# An antibody Fv against a Streptomyces peptidoglycan binding-like domain

The surface covered by this antibody lies mainly near the C-terminal end of the target sequence, taken from a peptidoglycan binding-like domain-containing protein of Streptomyces. A helix there displays a cluster of aromatic side chains, then gives way to a loop rich in small residues and accessible backbone groups. Neighboring helices and loops form the rim.

Target sequence: MLTGGTLVAALVLAGAPALATPQHSAAQPVRAVTHGSVDVCNFTKSRPTLKLGSSGSAVRQAQCYLNHSLTGRDLAVDGQFGPVTQQATLRFQQCAGIGVDGVVAAQTWSFLVFWGNSTAFVC

Starting Fv: VH: EVQLQQSGPELEKPGASVKISCMASGYQKTLSLDNWVKQSNGKSLEWIGNIEPHFDQLRYNQKFKDKATLTVDKSSSTAYMQLKSLTSEDSAVYYCARNEIDEGDDEPKDYWGQGTSVTVSS VL: DIVMTQSPATLSVTPGDRVSLSCRASQSNKKKYHWYQQKSHESPRLLIKYASKSGIPSRFSGSGSGSDFTLSINSVEPEDVGVYYCQNYRGYPATFGSGTKLEIK

Backbone model:
């Protein structure tokens, strides 16, 4: 007949083994290790359009990303968008396979952030 | 948290081919770069190559150029590496490692898959 | 190809110790070096991107320039046991060092 008098209310108090929750006994877990990265360039989060003659912290930001994205000689990170910065921008755009105009606008900013923070050079 | 899920272990005969998959769970990205790395004997790491699928940017370590083929299926956000003409020297653990930017917040992310063991029997 | 030389091969330490792991490139290079940590039965993870950036735990830091780079741990914790790899680029291929095993004695 029913042993329904064995109410499991006492089993709730047997939750004391839950104190062993630090014990890992789960089946073979798949482990993917992911960690957030800090942006390698930290002059500004502003994304204005930059071109020959531009100046300021956003130019420093772009120059920093260009240095992390391209092999070869680094730019001076001086906040002056001169001919050398324009040449680096053109080379970056060509290597990244995006519009080649020497102007840092929305698309070029996105690719600079991506390649600058990647574990590789775009070229 | 986004994870990279690699396909399961492979046991193969010499001369066979295998194709290893690497898929992001959950979230799709606009820009990603997938690197592939071989780990032999649980220690030695070798860079095989990488692929950026937006404009088909593809780079190989010359050592692996005739061994590995890297591809991406953008519709499933799955990267693949095919190893051909397997020998016992190809027995290793293979990892994918993904650099990506989250859509909408410009935050760089770096992920590694769990690894795929390939064993080539004699 | 650039050869990455890591030393020491094995480092046995006591929790709380301050330690330094060395990595030397066979040629002077850009400053873009990476450090990876691999714990037992886990995949590697990127610990330090760009030699001058610290890793996720604040006790880790990277330093150096040219061909000589150091990973420093200012107070080793038991969970830091594992193998540490440096990697650098000068062109292709990207190469890894042979690793430094960190263990608790």

None of these antibodies has been made or assayed, so all structures and effects on binding are computed predictions. Antibody residues carry the prefix H: for the heavy chain or L: for the light chain, and target residues have no prefix. Numbering runs sequentially along each chain. Each design is built on, and compared with, the best one so far, called the working design.

## Around the aromatic cluster and the rim

The first design makes the change L:R90T in CDR-L3, where the arginine only grazes Thr71. The change is predicted to be neutral and is not kept. The threonine rests against Phe121 and the pose shifts, with H:Asp106 gaining a salt bridge to Lys45 while the heavy chain loses hydrogen bonds to Thr119. These gains and losses may roughly cancel.

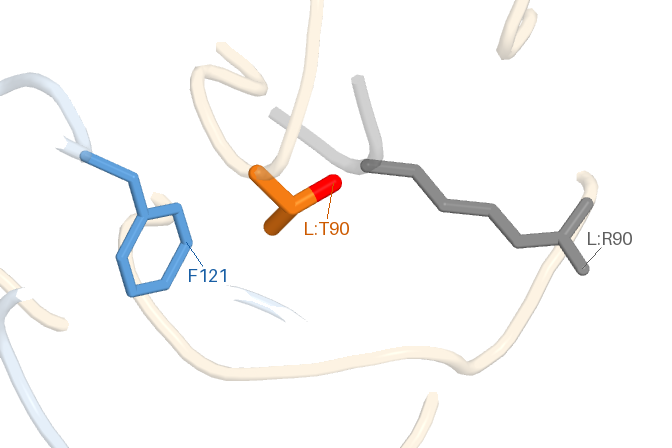
L:R90T beside Phe121, with the old side chain in gray, the new one in orange and the target in blue. The close-ups each come from a single predicted structure, whose polar contacts are dashed; the description keeps to bonds found in a majority of the models.

In CDR-H2, H:F55N replaces a ring that lies against Gly97, Ile98 and Phe111 with a small amide. Predicted affinity stays about the same, and the working design keeps its phenylalanine. The asparagine makes only glancing contact with Ala96. Since the ring's packing can be lost at so little cost, it probably contributes less than its hydrophobic surroundings suggest.

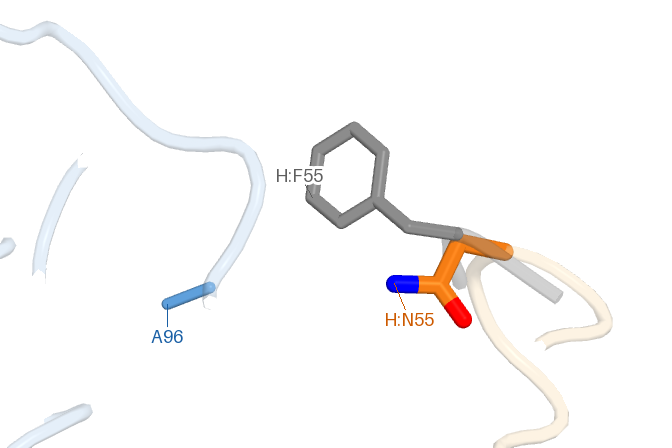
H:F55N with the target's Ala96.

The next design combines H:L33W/H:R59L/L:R90N. H:Leu33 sits against Phe114 and Trp115, H:Arg59 touches Val122 and hydrogen-bonds to its backbone, and L:Arg90 brushes Thr71. The combination is predicted to be severely damaging and is discarded. No reliable placement of the antibody emerges, so the new contacts are unknown. Tryptophan may crowd the aromatic cluster, and a leucine side chain cannot supply arginine's hydrogen bond, but no single change can be blamed.

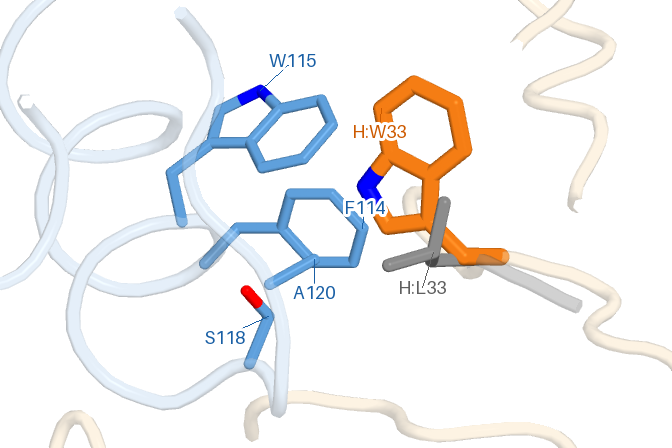
H:L33W overlaid on the earlier design's pose, near Phe114, Trp115, Ser118 and Ala120.

H:Y111F removes the hydroxyl from a CDR-H3 tyrosine that just reaches Val33. This is predicted to be tolerated, without a gain, and is not carried forward. The phenylalanine settles against His35 as L:Arg45 loses its packing there, which may amount to trading one rim contact for another.

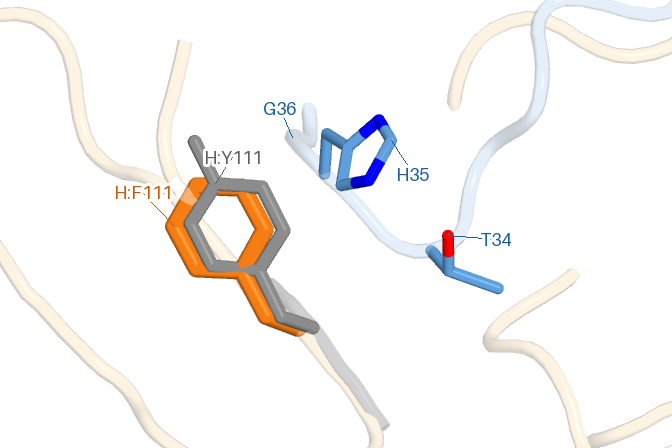
H:Y111F alongside Thr34, His35 and Gly36.

## Where the helix meets the C-terminal loop

H:N99E alters a CDR-H3 asparagine that touches Ser118 and Thr119 and hydrogen-bonds to both the side chain and backbone of Thr119. Predicted affinity increases, and this becomes the working design.

The glutamate preserves those contacts, adds a hydrogen bond to Ser118 and reaches Phe114. Its extra length and its carboxylate, a strong hydrogen-bond acceptor, seem well matched to a loop offering hydroxyl and backbone donors. The accompanying shift in pose may contribute too: H:Asp106 gains bonds to Lys45 and Asn117, although H:Asn35 and H:Gln57 lose theirs to Thr119 and Cys95, respectively.

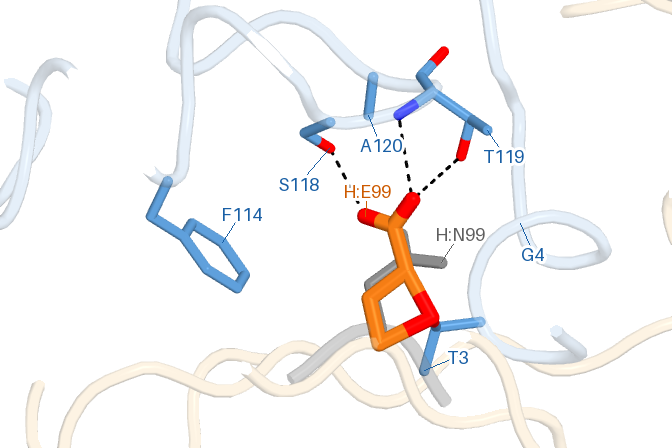
H:N99E with nearby target residues, including Phe114, Ser118, Thr119 and Ala120.

From CDR-L1, L:Lys32 hydrogen-bonds to the backbones of His68, Trp115, Ser118 and Ala120 while lying against His68, Ala120 and Phe121. The change L:K32Y is predicted to impair binding greatly, so the lysine stays. Tyrosine still touches His68 and Phe121, but exchanges the whole network for a bond to the Asn67 backbone. An ammonium group can sit among converging carbonyl oxygens, an arrangement that a rigid, neutral phenol probably cannot reproduce.

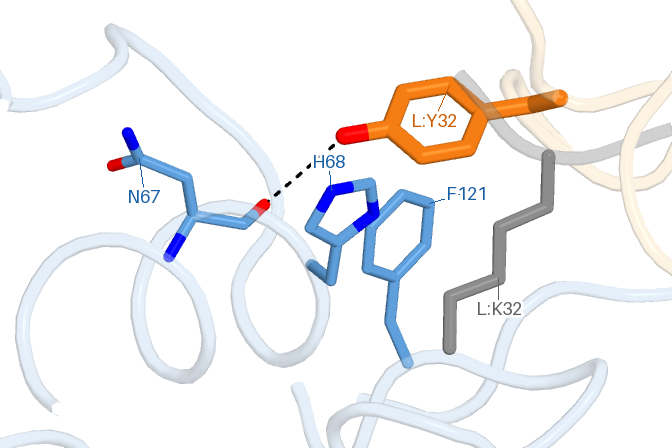
L:K32Y among Asn67, His68 and Phe121.

H:E99V puts a short, branched hydrocarbon in place of the glutamate that bonds to Ser118 and Thr119 and touches Phe114. Predicted affinity decreases sharply, and glutamate is retained. The antibody takes up a different pose, in which valine contacts only Ser118. Both asparagine and glutamate can hydrogen-bond to this loop, and that ability likely helps to position the antibody.

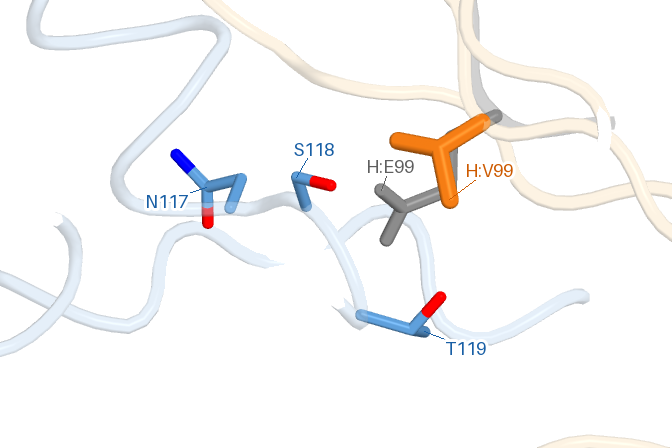
H:E99V near Asn117, Ser118 and Thr119.

With L:K32G, the side chain linking the His68 backbone to the C-terminal loop is removed altogether. This is expected to hurt badly and is set aside. Glycine makes no lasting contact, and CDR-H3 loses contacts with Val38, Phe114 and Asn117 as the pose shifts. Bulk alone is therefore unlikely to explain the tyrosine result, since the lysine's own interactions appear to matter.

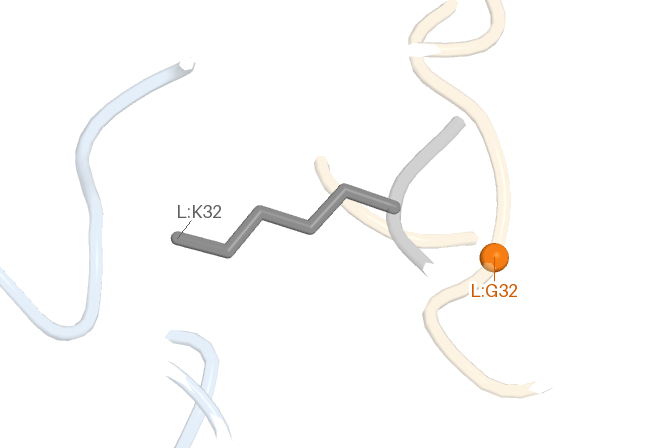
The site of L:K32G, with no target residue near enough to be drawn.

## The CDR3 loops and their neighbors

H:R98S changes an arginine at the base of CDR-H3 that has no persistent contact with the target. It is predicted to be deleterious and is not adopted. Serine makes no steady contact either, yet the pose is different. Direct contacts do not explain the loss, though the arginine may support the shape of the loop bearing H:Glu99.

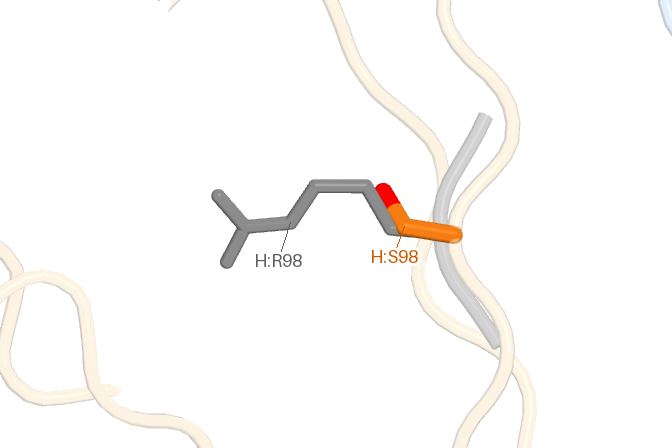
The site of H:R98S, with no target residue within drawing range.

In CDR-L3, L:Y89A trims a tyrosine that, in the working design, rests against Phe121. The change is predicted to be beneficial and joins H:N99E in the working design. Alanine still touches Phe121, and in the adjusted pose H:Arg59 gains packing with Trp115 and L:Lys32 with Ser118. Removing the ring may let the neighboring residues seat more closely.

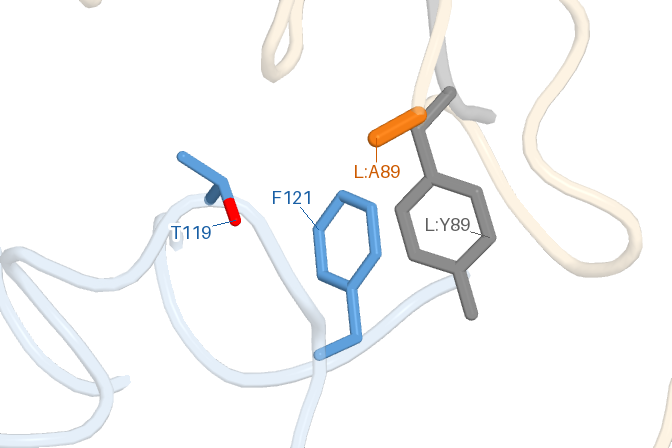
L:Y89A next to Thr119 and Phe121.

H:D105P/H:P108G/L:K32R involves both chains. H:Asp105 has no stable partner on the target, H:Pro108 lies against Phe114 and Asn117, and L:Lys32 holds its backbone network. Together the changes are predicted to be highly deleterious, and the design is dropped.

The new proline skims Ser37 and Val38, the glycine loses hold of the target, and the arginine touches His68 and Phe121 without the lysine's hydrogen bonds. Lost packing, a looser CDR-H3 and the broken network could all contribute.

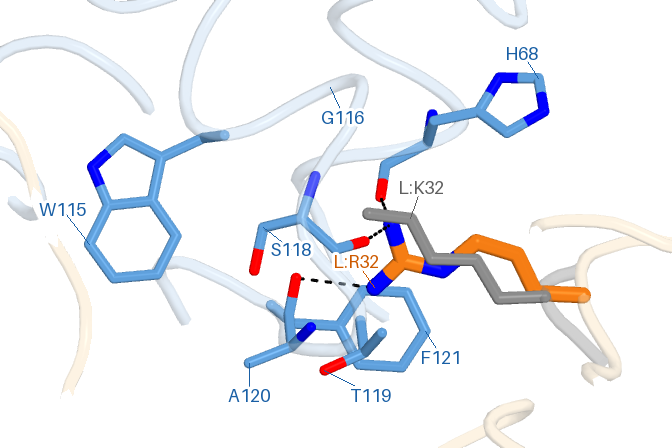
L:K32R in the combined design, with His68, Trp115, Gly116 and the loop from Ser118 to Phe121.

L:K32R alone isolates the replacement of the lysine that bonds to His68, Trp115, Ser118 and Ala120. Predicted affinity decreases, less steeply than with the combination, and the working design stands. Arginine still touches His68 and Phe121 but hydrogen-bonds only to His68, while neighboring L:Lys31 loses its bonds to Asn67 and Leu70.

Positive charge is apparently not enough, perhaps because the broad, flat guanidinium fits poorly where a compact ammonium sits. The milder loss also suggests that one or both heavy-chain changes add to the damage in the combination.

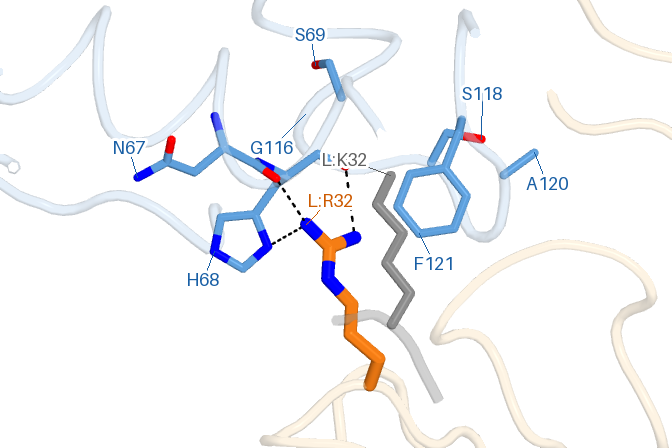
L:K32R alone, with target residues including Asn67, His68, Ser118, Ala120 and Phe121.

## The helix face and its flank

H:I101Y/H:G104S/H:D105P alters the middle of CDR-H3, where H:Ile101 touches Phe114 and the other two residues have no regular contact. The set is predicted to improve binding, and all three changes enter the working design.

Tyrosine spreads across Ser110, Val113 and Phe114, proline meets Asp39 and Val113, and serine finds no steady partner. H:Asp106 loses its bonds to Lys45 and Asn117, but also escapes a close approach to the like-charged Asp39. Broader coverage of the helix, a stiffer loop and reduced repulsion are all plausible reasons, though the credit cannot be divided among the changes.

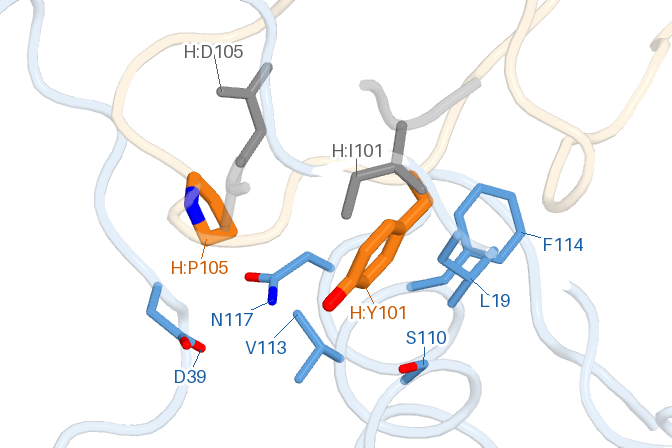
H:I101Y and H:D105P with target residues including Asp39, Ser110, Val113, Phe114 and Asn117.

In CDR-H1, H:L31N substitutes a polar side chain of similar size for a leucine nestled against Ser110, Phe111 and Phe114. It is predicted to be very damaging, and leucine remains. Asparagine hydrogen-bonds to Ser110 and still touches Phe114, but gives up Phe111. H:Glu99 also loses its packing with Phe114, as does H:Tyr101 with Ser110. The new hydrogen bond probably cannot repay the loss of nonpolar contact and the cost of drawing an amide out of water.

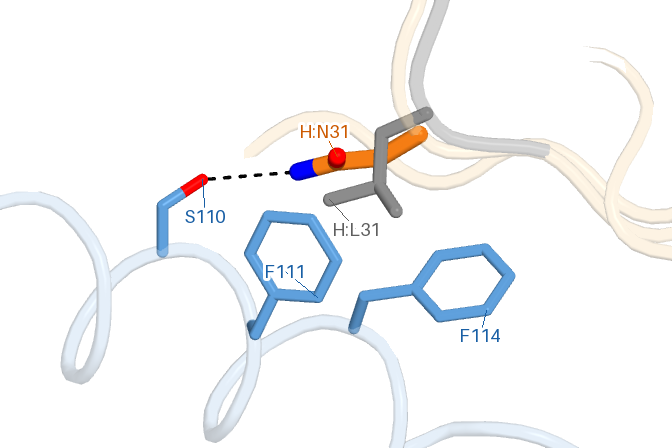
H:L31N against Ser110, Phe111 and Phe114.

H:K109S shortens a CDR-H3 lysine with no sustained target contact. The change is expected to hurt and is not kept. Serine scarcely reaches Thr34, and the shifted pose again loses the packing of H:Glu99 with Phe114 and of H:Tyr101 with Ser110. The effect seems indirect, possibly arising through loop conformation or charge balance.

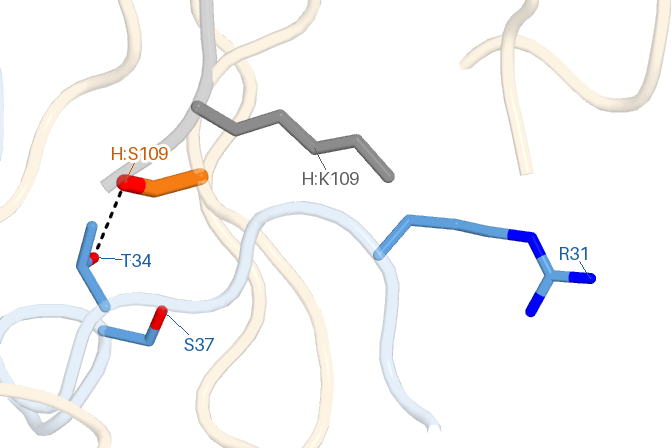
H:K109S with the target's Arg31, Thr34 and Ser37.

## The interface as a whole

The best design overall carries H:N99E/H:I101Y/H:G104S/H:D105P/L:Y89A. It is predicted to bind far better than the starting Fv, and its interface is modelled with confidence.

Final Fv: VH: EVQLQQSGPELEKPGASVKISCMASGYQKTLSLDNWVKQSNGKSLEWIGNIEPHFDQLRYNQKFKDKATLTVDKSSSTAYMQLKSLTSEDSAVYYCAREEYDESPDEPKDYWGQGTSVTVSS VL: DIVMTQSPATLSVTPGDRVSLSCRASQSNKKKYHWYQQKSHESPRLLIKYASKSGIPSRFSGSGSGSDFTLSINSVEPEDVGVYYCQNARGYPATFGSGTKLEIK

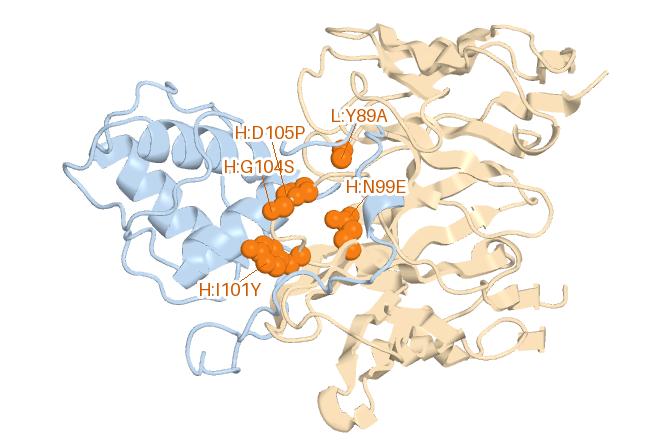
The final complex, with the target in pale blue, the antibody in pale orange and the side chains that differ from the start as orange spheres.

The predictions favor precise polar partners where the target's helix meets its C-terminal loop. L:Lys32 offers a compact cation to the backbones of His68, Trp115, Ser118 and Ala120, while H:Glu99 offers an acceptor long enough to engage both Ser118 and Thr119. Close by, a small side chain, L:Ala89, is preferred to tyrosine.

On the helix they favor nonpolar coverage, most clearly by H:Leu31 against Phe111 and Phe114. H:Tyr101 and H:Pro105 extend that coverage to Val113, although they are supported only as a set with H:Ser104. The rim positions H:55, H:111 and L:90 tolerate the single changes tried.

The predictions argue against replacing L:Lys32, even with arginine, removing the hydrogen-bonding group at H:99, or putting an amide at H:31. They also suggest caution in changing H:Leu33 and H:Arg59 together, and favor keeping H:Arg98 and H:Lys109, which appear to support the interface without steadily touching the target.